Interviewer: The surface in question is one face of an Inhibitor I9 domain-containing protein from Malassezia, covered by an antibody Fv made of a VH and a VL. These are the starting sequences, with residues numbered straight along each chain.
Target: MGLKSFVVMFRQSASSAEVDKYVSEVEQQGGIIQQRYNADFLRGFAARMPEEYAEKLEASVQGGKHDSIETIEPNQEISVK
Starting Fv: VH: EVQLQQSGAELVKPGASVKLSCKASGYRLRVLIIHWVKQRPGQGLEWIGLIRLPDGSLYYNEKFKTRATLTVDKSSSTAYMQLSSLTSEDSAVYYCARLFIIEEHYHLIVWGTGTTVTVSS VL: QIVLTQSPALMAASPGEKVTITCSVSSSVSTKDLHWYQQKSETSPKPWIYGTYNLSSGVPIRFSGSGSGTSYSLTISSLEAEDAATYYCQQTGKTHITFGGGTKLEIK

Predicted structure:
Amino acid sequence: MGLKSFVVMFRQSASSAEVDKYVSEVEQQGGIIQQRYNADFLRGFAARMPEEYAEKLEASVQGGKHDSIETIEPNQEISVK
Amino acid sequence: EVQLQQSGAELVKPGASVKLSCKASGYRLRVLIIHWVKQRPGQGLEWIGLIRLPDGSLYYNEKFKTRATLTVDKSSSTAYMQLSSLTSEDSAVYYCARLFIIEEHYHLIVWGTGTTVTVSS
Amino acid sequence: QIVLTQSPALMAASPGEKVTITCSVSSSVSTKDLHWYQQKSETSPKPWIYGTYNLSSGVPIRFSGSGSGTSYSLTISSLEAEDAATYYCQQTGKTHITFGGGTKLEIK
């Protein structure tokens, strides 16, 4: 029952309605939207969501079949030197 | 570790073109967004534009749209900026910088060391 | 296009003084979209403060950020010699990322 933080990035071809659909689905799964990204080059959201749901999304994106979602990645701090 | 390796200094004549490179290495991310930033000596930072590696999408500052061309080679994770019709005002250091997302924020976290371009007659 | 105006453009202060640098944004932005960079001579800019309040890795706690809407600040509670640098604010809320003009901070 853990929520983990993810960043979901959409293809440029995705409509705002499609982004809103996934925001709603994350909330239906018990997730929490942390941020919306509205720049033309960066559309999507950061959310805490159940790992099971995130794995489902990751699988669909990895297979290249997802029409709207370009990437989904764990929200991680990066080390800069 | 995440690094951006930029090509070496360029000395060019007015009217010529230059093509600068920025190779990303280290940490693997599925979305690579490379920004280009100009800085003339003693001046501030000026955003030129960006390119998205996954699909090659381009976004330019209108000031640079007609002379700057951003491209990417996905196989080598290398972004390029070609700047044409050079004048002395193009003498500057050109940085590439990689956008990252941390704790719901996105900003330019990793910067290259810069490429100095000198336009002289 | 959102214009960021930094004030002052140039300042000098003595070690131990409190320093405040301001960034005025031509239209309101989210605190999550306002960032600061430090740049020293002959080096590339370094992330310094992100999302208005958050210190980047390795940034001393004498630095802090504040603000909302159209008015933002970077504060150094007690200036040290190593803080001499140029500081830039940046917004990322729109496709056309923009920087402030910079504030050059010198040590008296």
What does that face look like?

Designer: It is mostly strands and the loops joining them. Val7, Met9, Tyr37, Phe41 and Leu42 give it a greasy, partly aromatic center. Glu70 and Glu73 make one side acidic, with Arg11 close by. VH covers most of this, while VL touches the stretch from Gln34 to Phe41. Everything here about structure or binding is calculated from models, and no experiment has tested it.

Interviewer: The first design has two VH substitutions, Val31Phe in CDR-H1 and Asp55Glu in CDR-H2. How does it fare?

Designer: The pair is predicted to be advantageous, so both join the working design. Val31 lies against the target's Met9 and Thr71; Phe31 keeps those contacts, and its backbone gains a hydrogen bond to Glu73. Asp55 sits near Glu70, an unfavorable pairing of like charges. Glu55 still has that problem, but it also reaches Arg11, and its backbone bonds to Glu70. The longer acid probably helps by meeting a positive charge, though the two effects can't be separated.

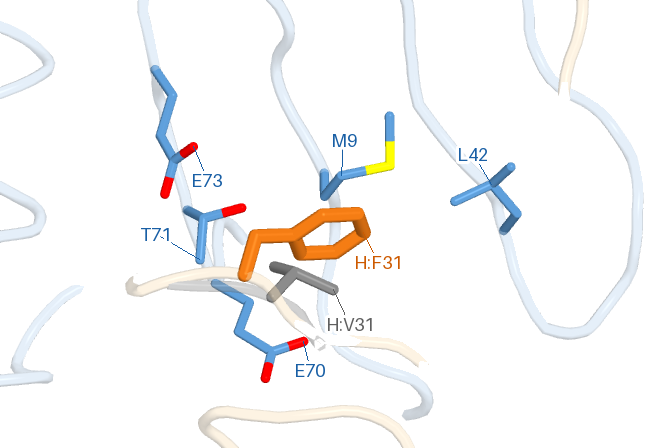
VH Val31Phe, with the old side chain in gray, the new one in orange, and the target's Met9, Leu42, Glu70, Thr71 and Glu73 in blue. In every panel, a dashed line is a polar contact in that particular model; only those that persist from model to model count as bonds in the text.

Interviewer: Next is a single substitution in CDR-H3 of VH, Ile101Phe.

Designer: Computed binding goes up, and Phe101 is carried forward. Ile101 touches only Tyr37 of the target, whereas Phe101 reaches Val7, Tyr37 and Leu42. A larger aromatic side chain likely covers more of this greasy center. The gain comes even though Thr95 of VL loses its hydrogen bond to Asp40.

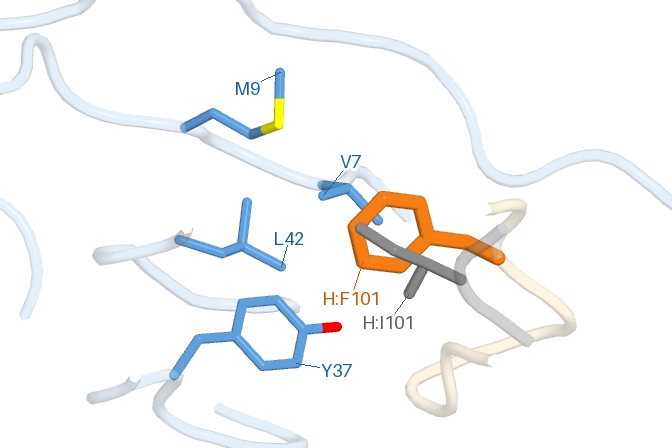
VH Ile101Phe beside the target's Val7, Met9, Tyr37 and Leu42.

Interviewer: What about Arg30Glu with Phe31Tyr, both in CDR-H1 of VH?

Designer: They are predicted to be tolerated, with no real change, so the working design keeps Arg30 and Phe31. Arg30 has only loose contact with Gln62, Ile72 and Glu73, and Glu30 has no steady contact. Tyr31 leaves Met9 for Thr71 and Glu73. Nearby, Arg28 of VH forms a salt bridge with Glu73, which may offset the positive charge lost at position 30.

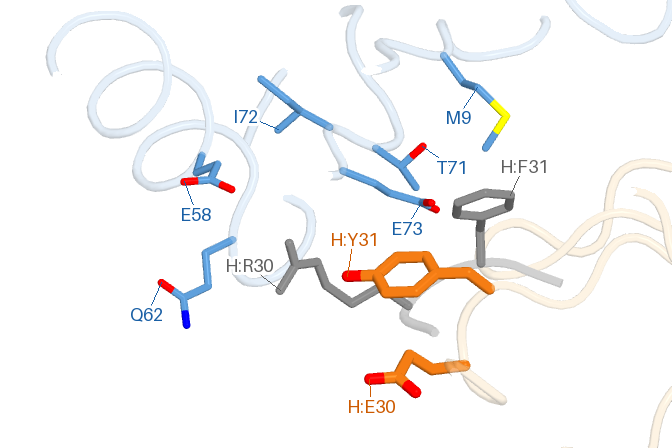
VH Phe31Tyr and Arg30Glu near the target's Met9, Glu58, Gln62, Thr71, Ile72 and Glu73.

Interviewer: The next design joins Ile109Phe, late in CDR-H3 of VH, to Thr95His in CDR-L3 of VL.

Designer: The predicted effect is neutral, and neither is adopted. Ile109 touches Ile78 of the target; Phe109 turns to Val80 instead. Thr95 lies against Asp40, while His95 bonds to it backbone to backbone. One contact seems to be traded for another at each site.

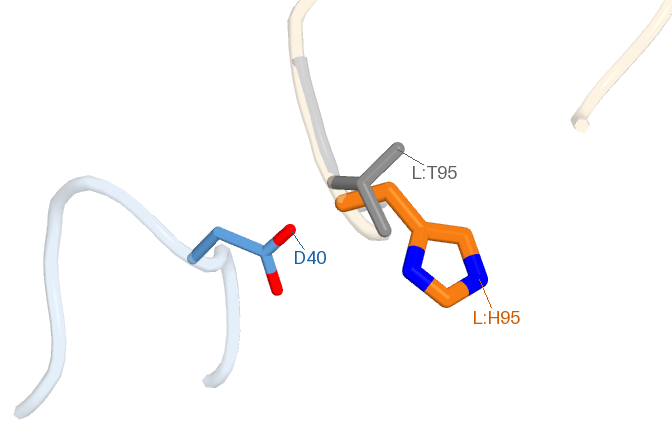
VL Thr95His beside the target's Asp40.

Interviewer: Then Glu55Gln in CDR-H2 of VH, along with Ile97Phe in CDR-L3 of VL.

Designer: This pair is expected to be a much weaker binder, and the working design stays as it is. Gln55 still touches Glu70 but loses Arg11 and the backbone bond to Glu70. Phe97 keeps Ile97's contact with Phe41. Losing the negative charge opposite Arg11 may be part of the cause, but the larger VL side chain could also contribute.

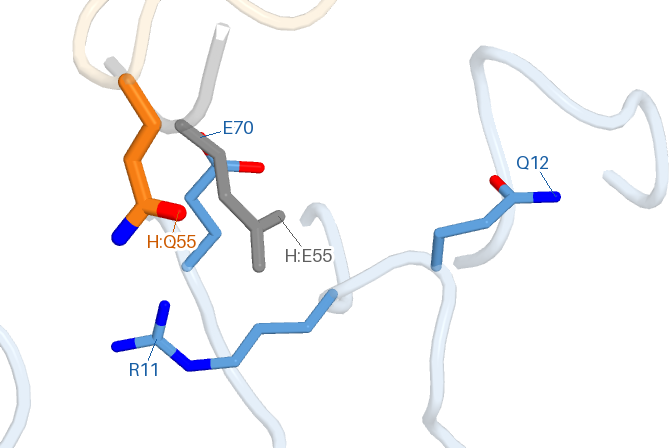
VH Glu55Gln with the target's Arg11, Gln12 and Glu70.

Interviewer: Position 55 comes up again as Glu55Tyr, now with Ile109Met, both in VH.

Designer: The predicted effect is negative, so Glu55 and Ile109 remain. Tyr55 touches Glu70 but not Arg11, and it too lacks the backbone bond. Met109 loses Ile109's contact with Ile78. An uncharged ring cannot replace the acid facing Arg11, which is a plausible reason, though the pair leaves the blame shared.

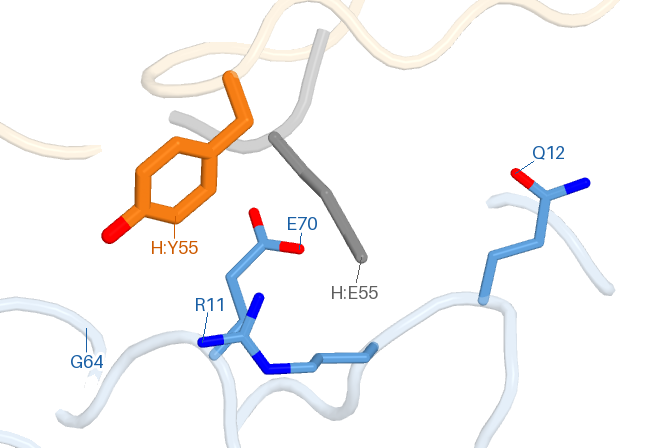
VH Glu55Tyr with the target's Arg11, Gln12, Gly64 and Glu70.

Interviewer: Glu103Asn and Glu104Ala fall side by side in CDR-H3 of VH. What do they do together?

Designer: They are predicted to be advantageous, and both enter the working design. Glu103 has a backbone hydrogen bond to the target's Asn75, which Asn103 loses. Ala104 keeps the contact with Gln35 and the backbone bond to Tyr37 that Glu104 makes. So the acidic side chain at 104 seems dispensable, but the contacts don't explain why the pair improves matters.

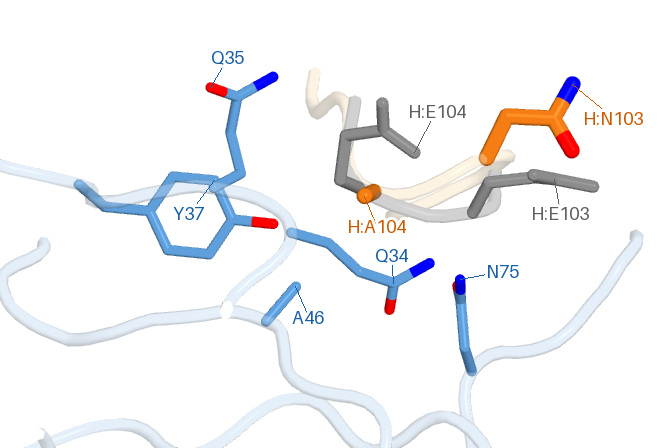
VH Glu104Ala and Glu103Asn near the target's Gln34, Gln35, Tyr37, Ala46 and Asn75.

Interviewer: Two aromatic residues of CDR-H3 change next: Phe100Leu and Tyr106Phe in VH.

Designer: Computed binding goes down, and both original residues stay. Leu100 holds on to Ile78, as Phe100 does. Tyr106 touches Tyr37, Phe41 and Leu42, but Phe106 has no steady contact with the target. Losing that coverage is the likelier problem, though this design cannot prove it.

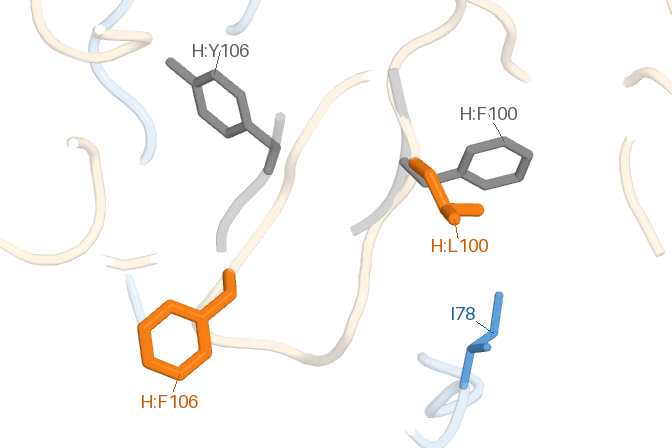
VH Tyr106Phe and Phe100Leu near the target's Ile78, with the old binder laid onto the new pose.

Interviewer: Now Arg52Asn in CDR-H2 and Tyr106Ala in CDR-H3, both VH.

Designer: The pair is predicted to be badly damaging, so it is dropped. Arg52 forms a salt bridge with Glu70, and its side chain bonds to the backbone of Phe10 and Phe41; Asn52 has no steady contact. Ala106 keeps only a faint touch on Leu42. Asn is shorter and uncharged, so it cannot replace the salt bridge, but Tyr106 is missing as well.

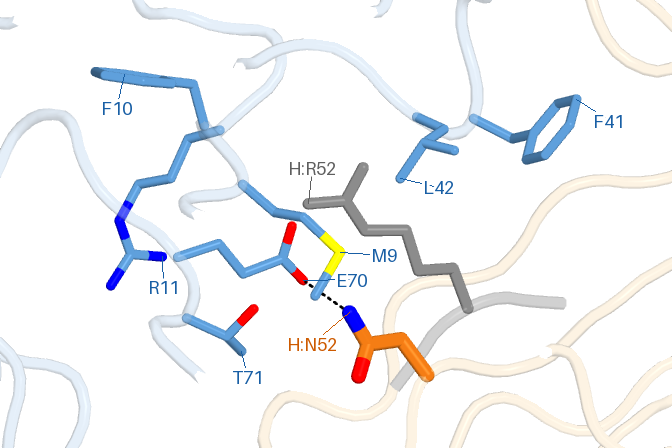
VH Arg52Asn among the target's Met9, Phe10, Arg11, Phe41, Leu42, Glu70 and Thr71.

Interviewer: How do Pro54Thr in CDR-H2 and Leu99Arg in CDR-H3 of VH come out?

Designer: They are expected to give a far weaker binder, and neither is kept. Thr54 preserves Pro54's contacts with Glu70 and Thr71 and even adds a hydrogen bond to Glu70. Leu99 rests on Phe41 and Leu42; Arg99 gives them up for a salt bridge with Glu73, while Arg30 of VH loses its own. Swapping a greasy contact for a charged one is the more suspect change, but it is not tested alone.

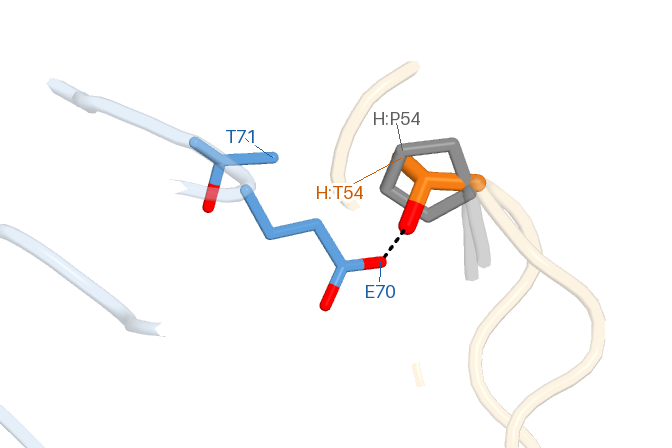
VH Pro54Thr beside the target's Glu70 and Thr71.

Interviewer: Leu32His in CDR-H1 of VH stands alone in the following design.

Designer: It is predicted to be tolerated, without a gain, so Leu32 stays. Neither side chain has steady contact with the target, which fits a small effect. A few neighbors shift; Tyr59 of VH, for instance, gains a hydrogen bond to Gln12.

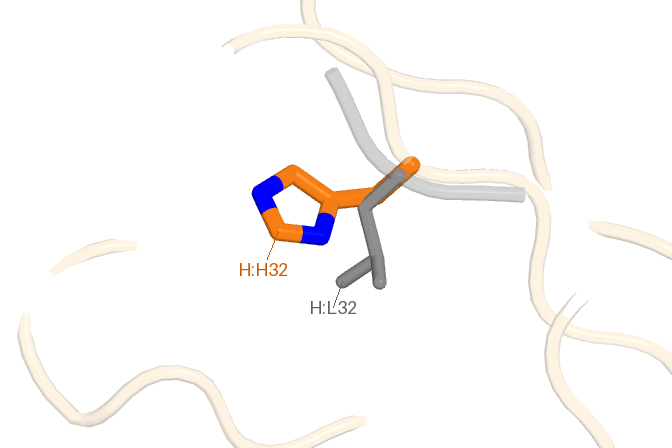
VH Leu32His, with no target residue close enough to be drawn.

Interviewer: Next come Ile33Leu in CDR-H1 and Phe101Leu in CDR-H3, again in VH.

Designer: The predicted effect is strongly negative, and the working design is unchanged. Ile33 only grazes Leu42, but Phe101 covers Val7, Met9, Tyr37 and Leu42. The model cannot settle on a reliable placement for the altered binder, so its new contacts can't be read. Losing the aromatic ring at 101 may contribute.

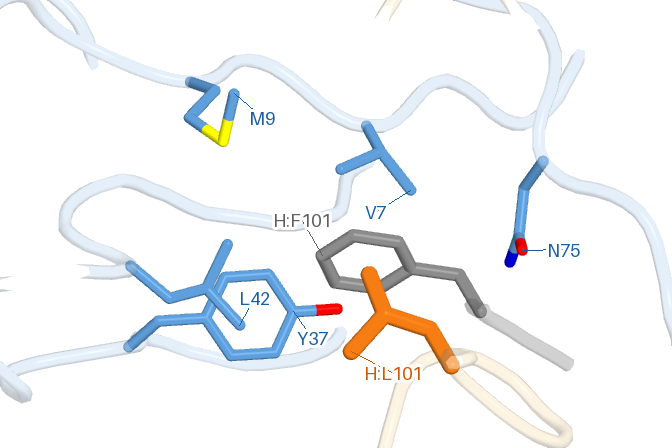
VH Phe101Leu near the target's Val7, Met9, Tyr37, Leu42 and Asn75.

Interviewer: Arg52Asn returns, this time beside Arg28Ile in CDR-H1 of VH.

Designer: This design is expected to be a weaker binder, so both arginines remain. Position 28 has no steady contact before or after. Asn52 only brushes Phe41, losing the salt bridge with Glu70 and the bonds to the backbone of Phe10 and Phe41. That loss is the visible one, and it again points to the missing charge and reach of arginine.

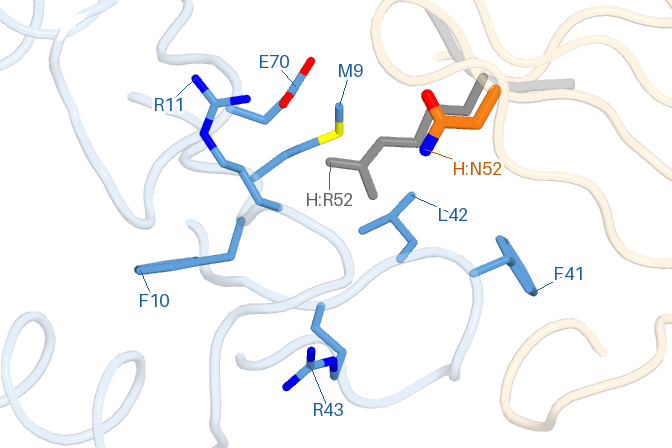
VH Arg52Asn with the target's Met9, Phe10, Arg11, Phe41, Leu42, Arg43 and Glu70.

Interviewer: And Arg30His in CDR-H1 with Leu50Phe in CDR-H2 of VH?

Designer: Computed binding goes down sharply, and both are set aside. Arg30 has a salt bridge with Glu73; His30 has a hydrogen bond there instead. Phe50 still lies on Phe41, as Leu50 does. Tyr106 of VH loses Leu42, perhaps because the bulkier Phe50 disturbs the packing, but the contacts don't fully explain so large a drop.

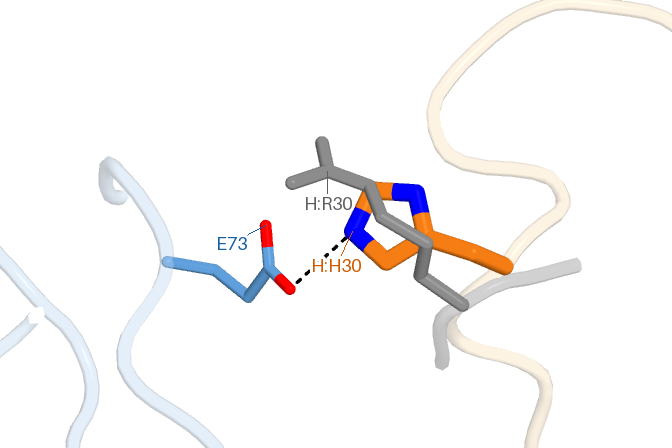
VH Arg30His beside the target's Glu73.

Interviewer: Tyr106Ala now appears by itself in VH. What does that show?

Designer: The substitution is predicted to be damaging, so Tyr106 stays. Contact with Tyr37 and Phe41 disappears, and Ala106 barely reaches Leu42. With nothing else changed, the drop belongs to this position. Alanine is probably too small to cover the patch.

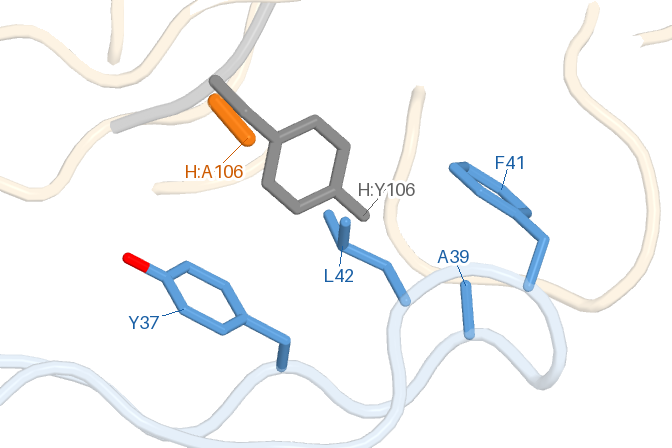
VH Tyr106Ala near the target's Tyr37, Ala39, Phe41 and Leu42.

Interviewer: On the VL side, Lys32Arg in CDR-L1 is combined with Gly93Ala in CDR-L3.

Designer: The predicted effect is negative, and neither is carried forward. Lys32 touches Gln35 and Tyr37 and bonds to the backbone of Arg36. Arg32 keeps the charge but holds only Gln35. Gly93 lies loosely near Asn38 and Ala39, and Ala93 has no steady contact. Ile97 of VL also loses Phe41. Charge alone evidently isn't enough here, though the two changes can't be told apart.

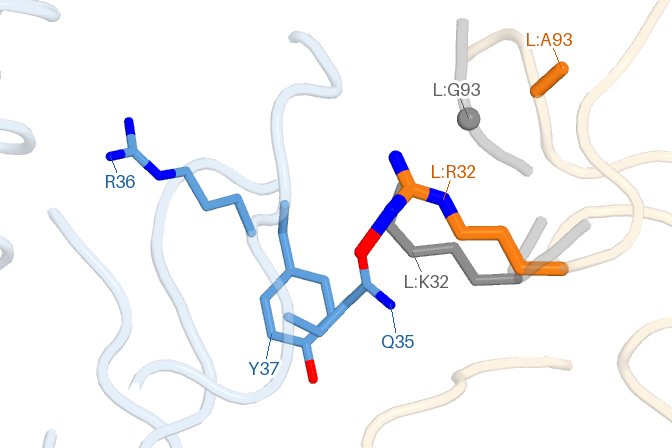
VL Lys32Arg and Gly93Ala near the target's Gln35, Arg36 and Tyr37.

Interviewer: Ile109Asn in CDR-H3 of VH is then paired with Ile97Val in CDR-L3 of VL.

Designer: The pair is predicted to be advantageous, and both enter the working design. Position 109 has no steady contact either way, and Val97 keeps Ile97's contact with Phe41. Phe31 of VH also touches Thr71 now, but the contacts offer no clear reason for the gain.

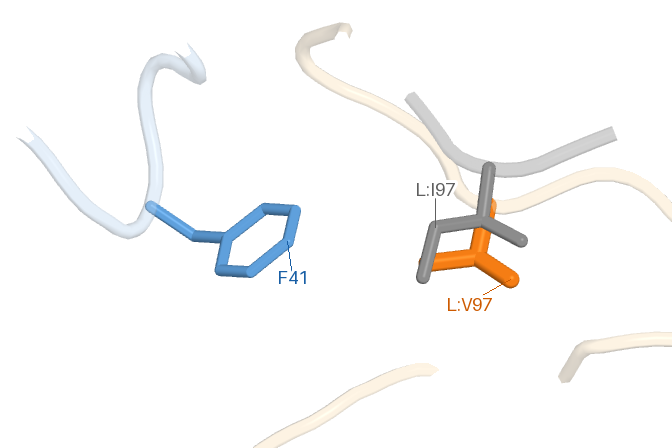
VL Ile97Val beside the target's Phe41.

Interviewer: What follows from Phe31His in CDR-H1 of VH with Lys94Ser in CDR-L3 of VL?

Designer: Computed binding holds level, so Phe31 and Lys94 stay. Phe31 covers Met9, Thr71 and Glu73; His31 keeps only Glu73 but adds a hydrogen bond to it. Ser94 stays as loosely placed as Lys94, near Ala39, Asp40 and Phe41. A polar contact may make up for the greasy ones lost.

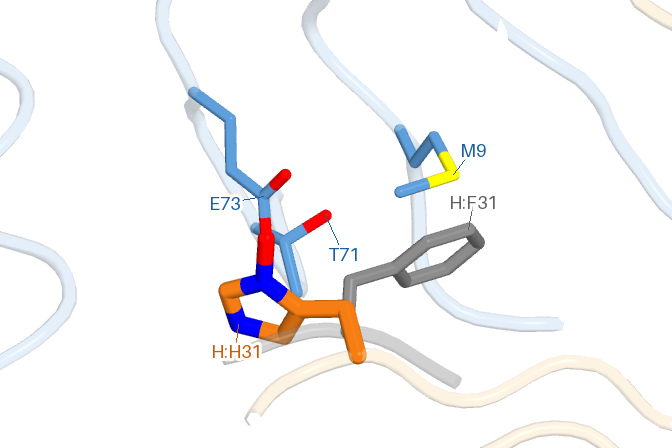
VH Phe31His near the target's Met9, Thr71 and Glu73.

Interviewer: Where does that leave the working design?

Designer: It is the overall best, and is predicted to bind far better than the start, with moderate confidence in its modeled interface. It carries Val31Phe, Asp55Glu, Ile101Phe, Glu103Asn, Glu104Ala and Ile109Asn in VH, and Ile97Val in VL.
Final Fv: VH: EVQLQQSGAELVKPGASVKLSCKASGYRLRFLIIHWVKQRPGQGLEWIGLIRLPEGSLYYNEKFKTRATLTVDKSSSTAYMQLSSLTSEDSAVYYCARLFFINAHYHLNVWGTGTTVTVSS VL: QIVLTQSPALMAASPGEKVTITCSVSSSVSTKDLHWYQQKSETSPKPWIYGTYNLSSGVPIRFSGSGSGTSYSLTISSLEAEDAATYYCQQTGKTHVTFGGGTKLEIK

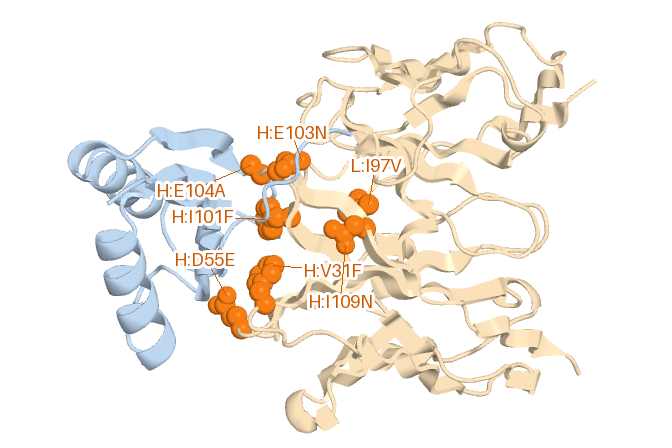
The whole final complex, target in pale blue and binder in pale orange, with the side chains that differ from the start as orange spheres.

Interviewer: So what does this target want from a binder?

Designer: The predictions favor large aromatic side chains over the greasy center. In VH, that means Phe101 over Val7, Met9, Tyr37 and Leu42, and Tyr106 over Tyr37, Phe41 and Leu42. Those two have the clearest support, since each has a substitution tested alone. Leu50 and Leu99 add greasy contact with Phe41, and the designs that replace them with Phe or Arg do much worse, though always with a second change.

The acidic side favors a long, positive residue: Arg52, which pairs with Glu70. Both designs with Asn there lose ground, each alongside another substitution. Position 55 favors Glu, which can meet Arg11; Gln and Tyr both appear in weaker pairs. Position 31 is more forgiving: Phe serves well, and Tyr and His are tolerated in combination.

In VL, Lys32 looks worth keeping, and a compact greasy residue such as Val97 suits Phe41. Asn103 and Ala104 in VH are favored as a pair over two glutamates. What the predictions advise against is shrinking the aromatic residues at 101 and 106, giving up the charge at 52 or 55, or putting a charge at 99.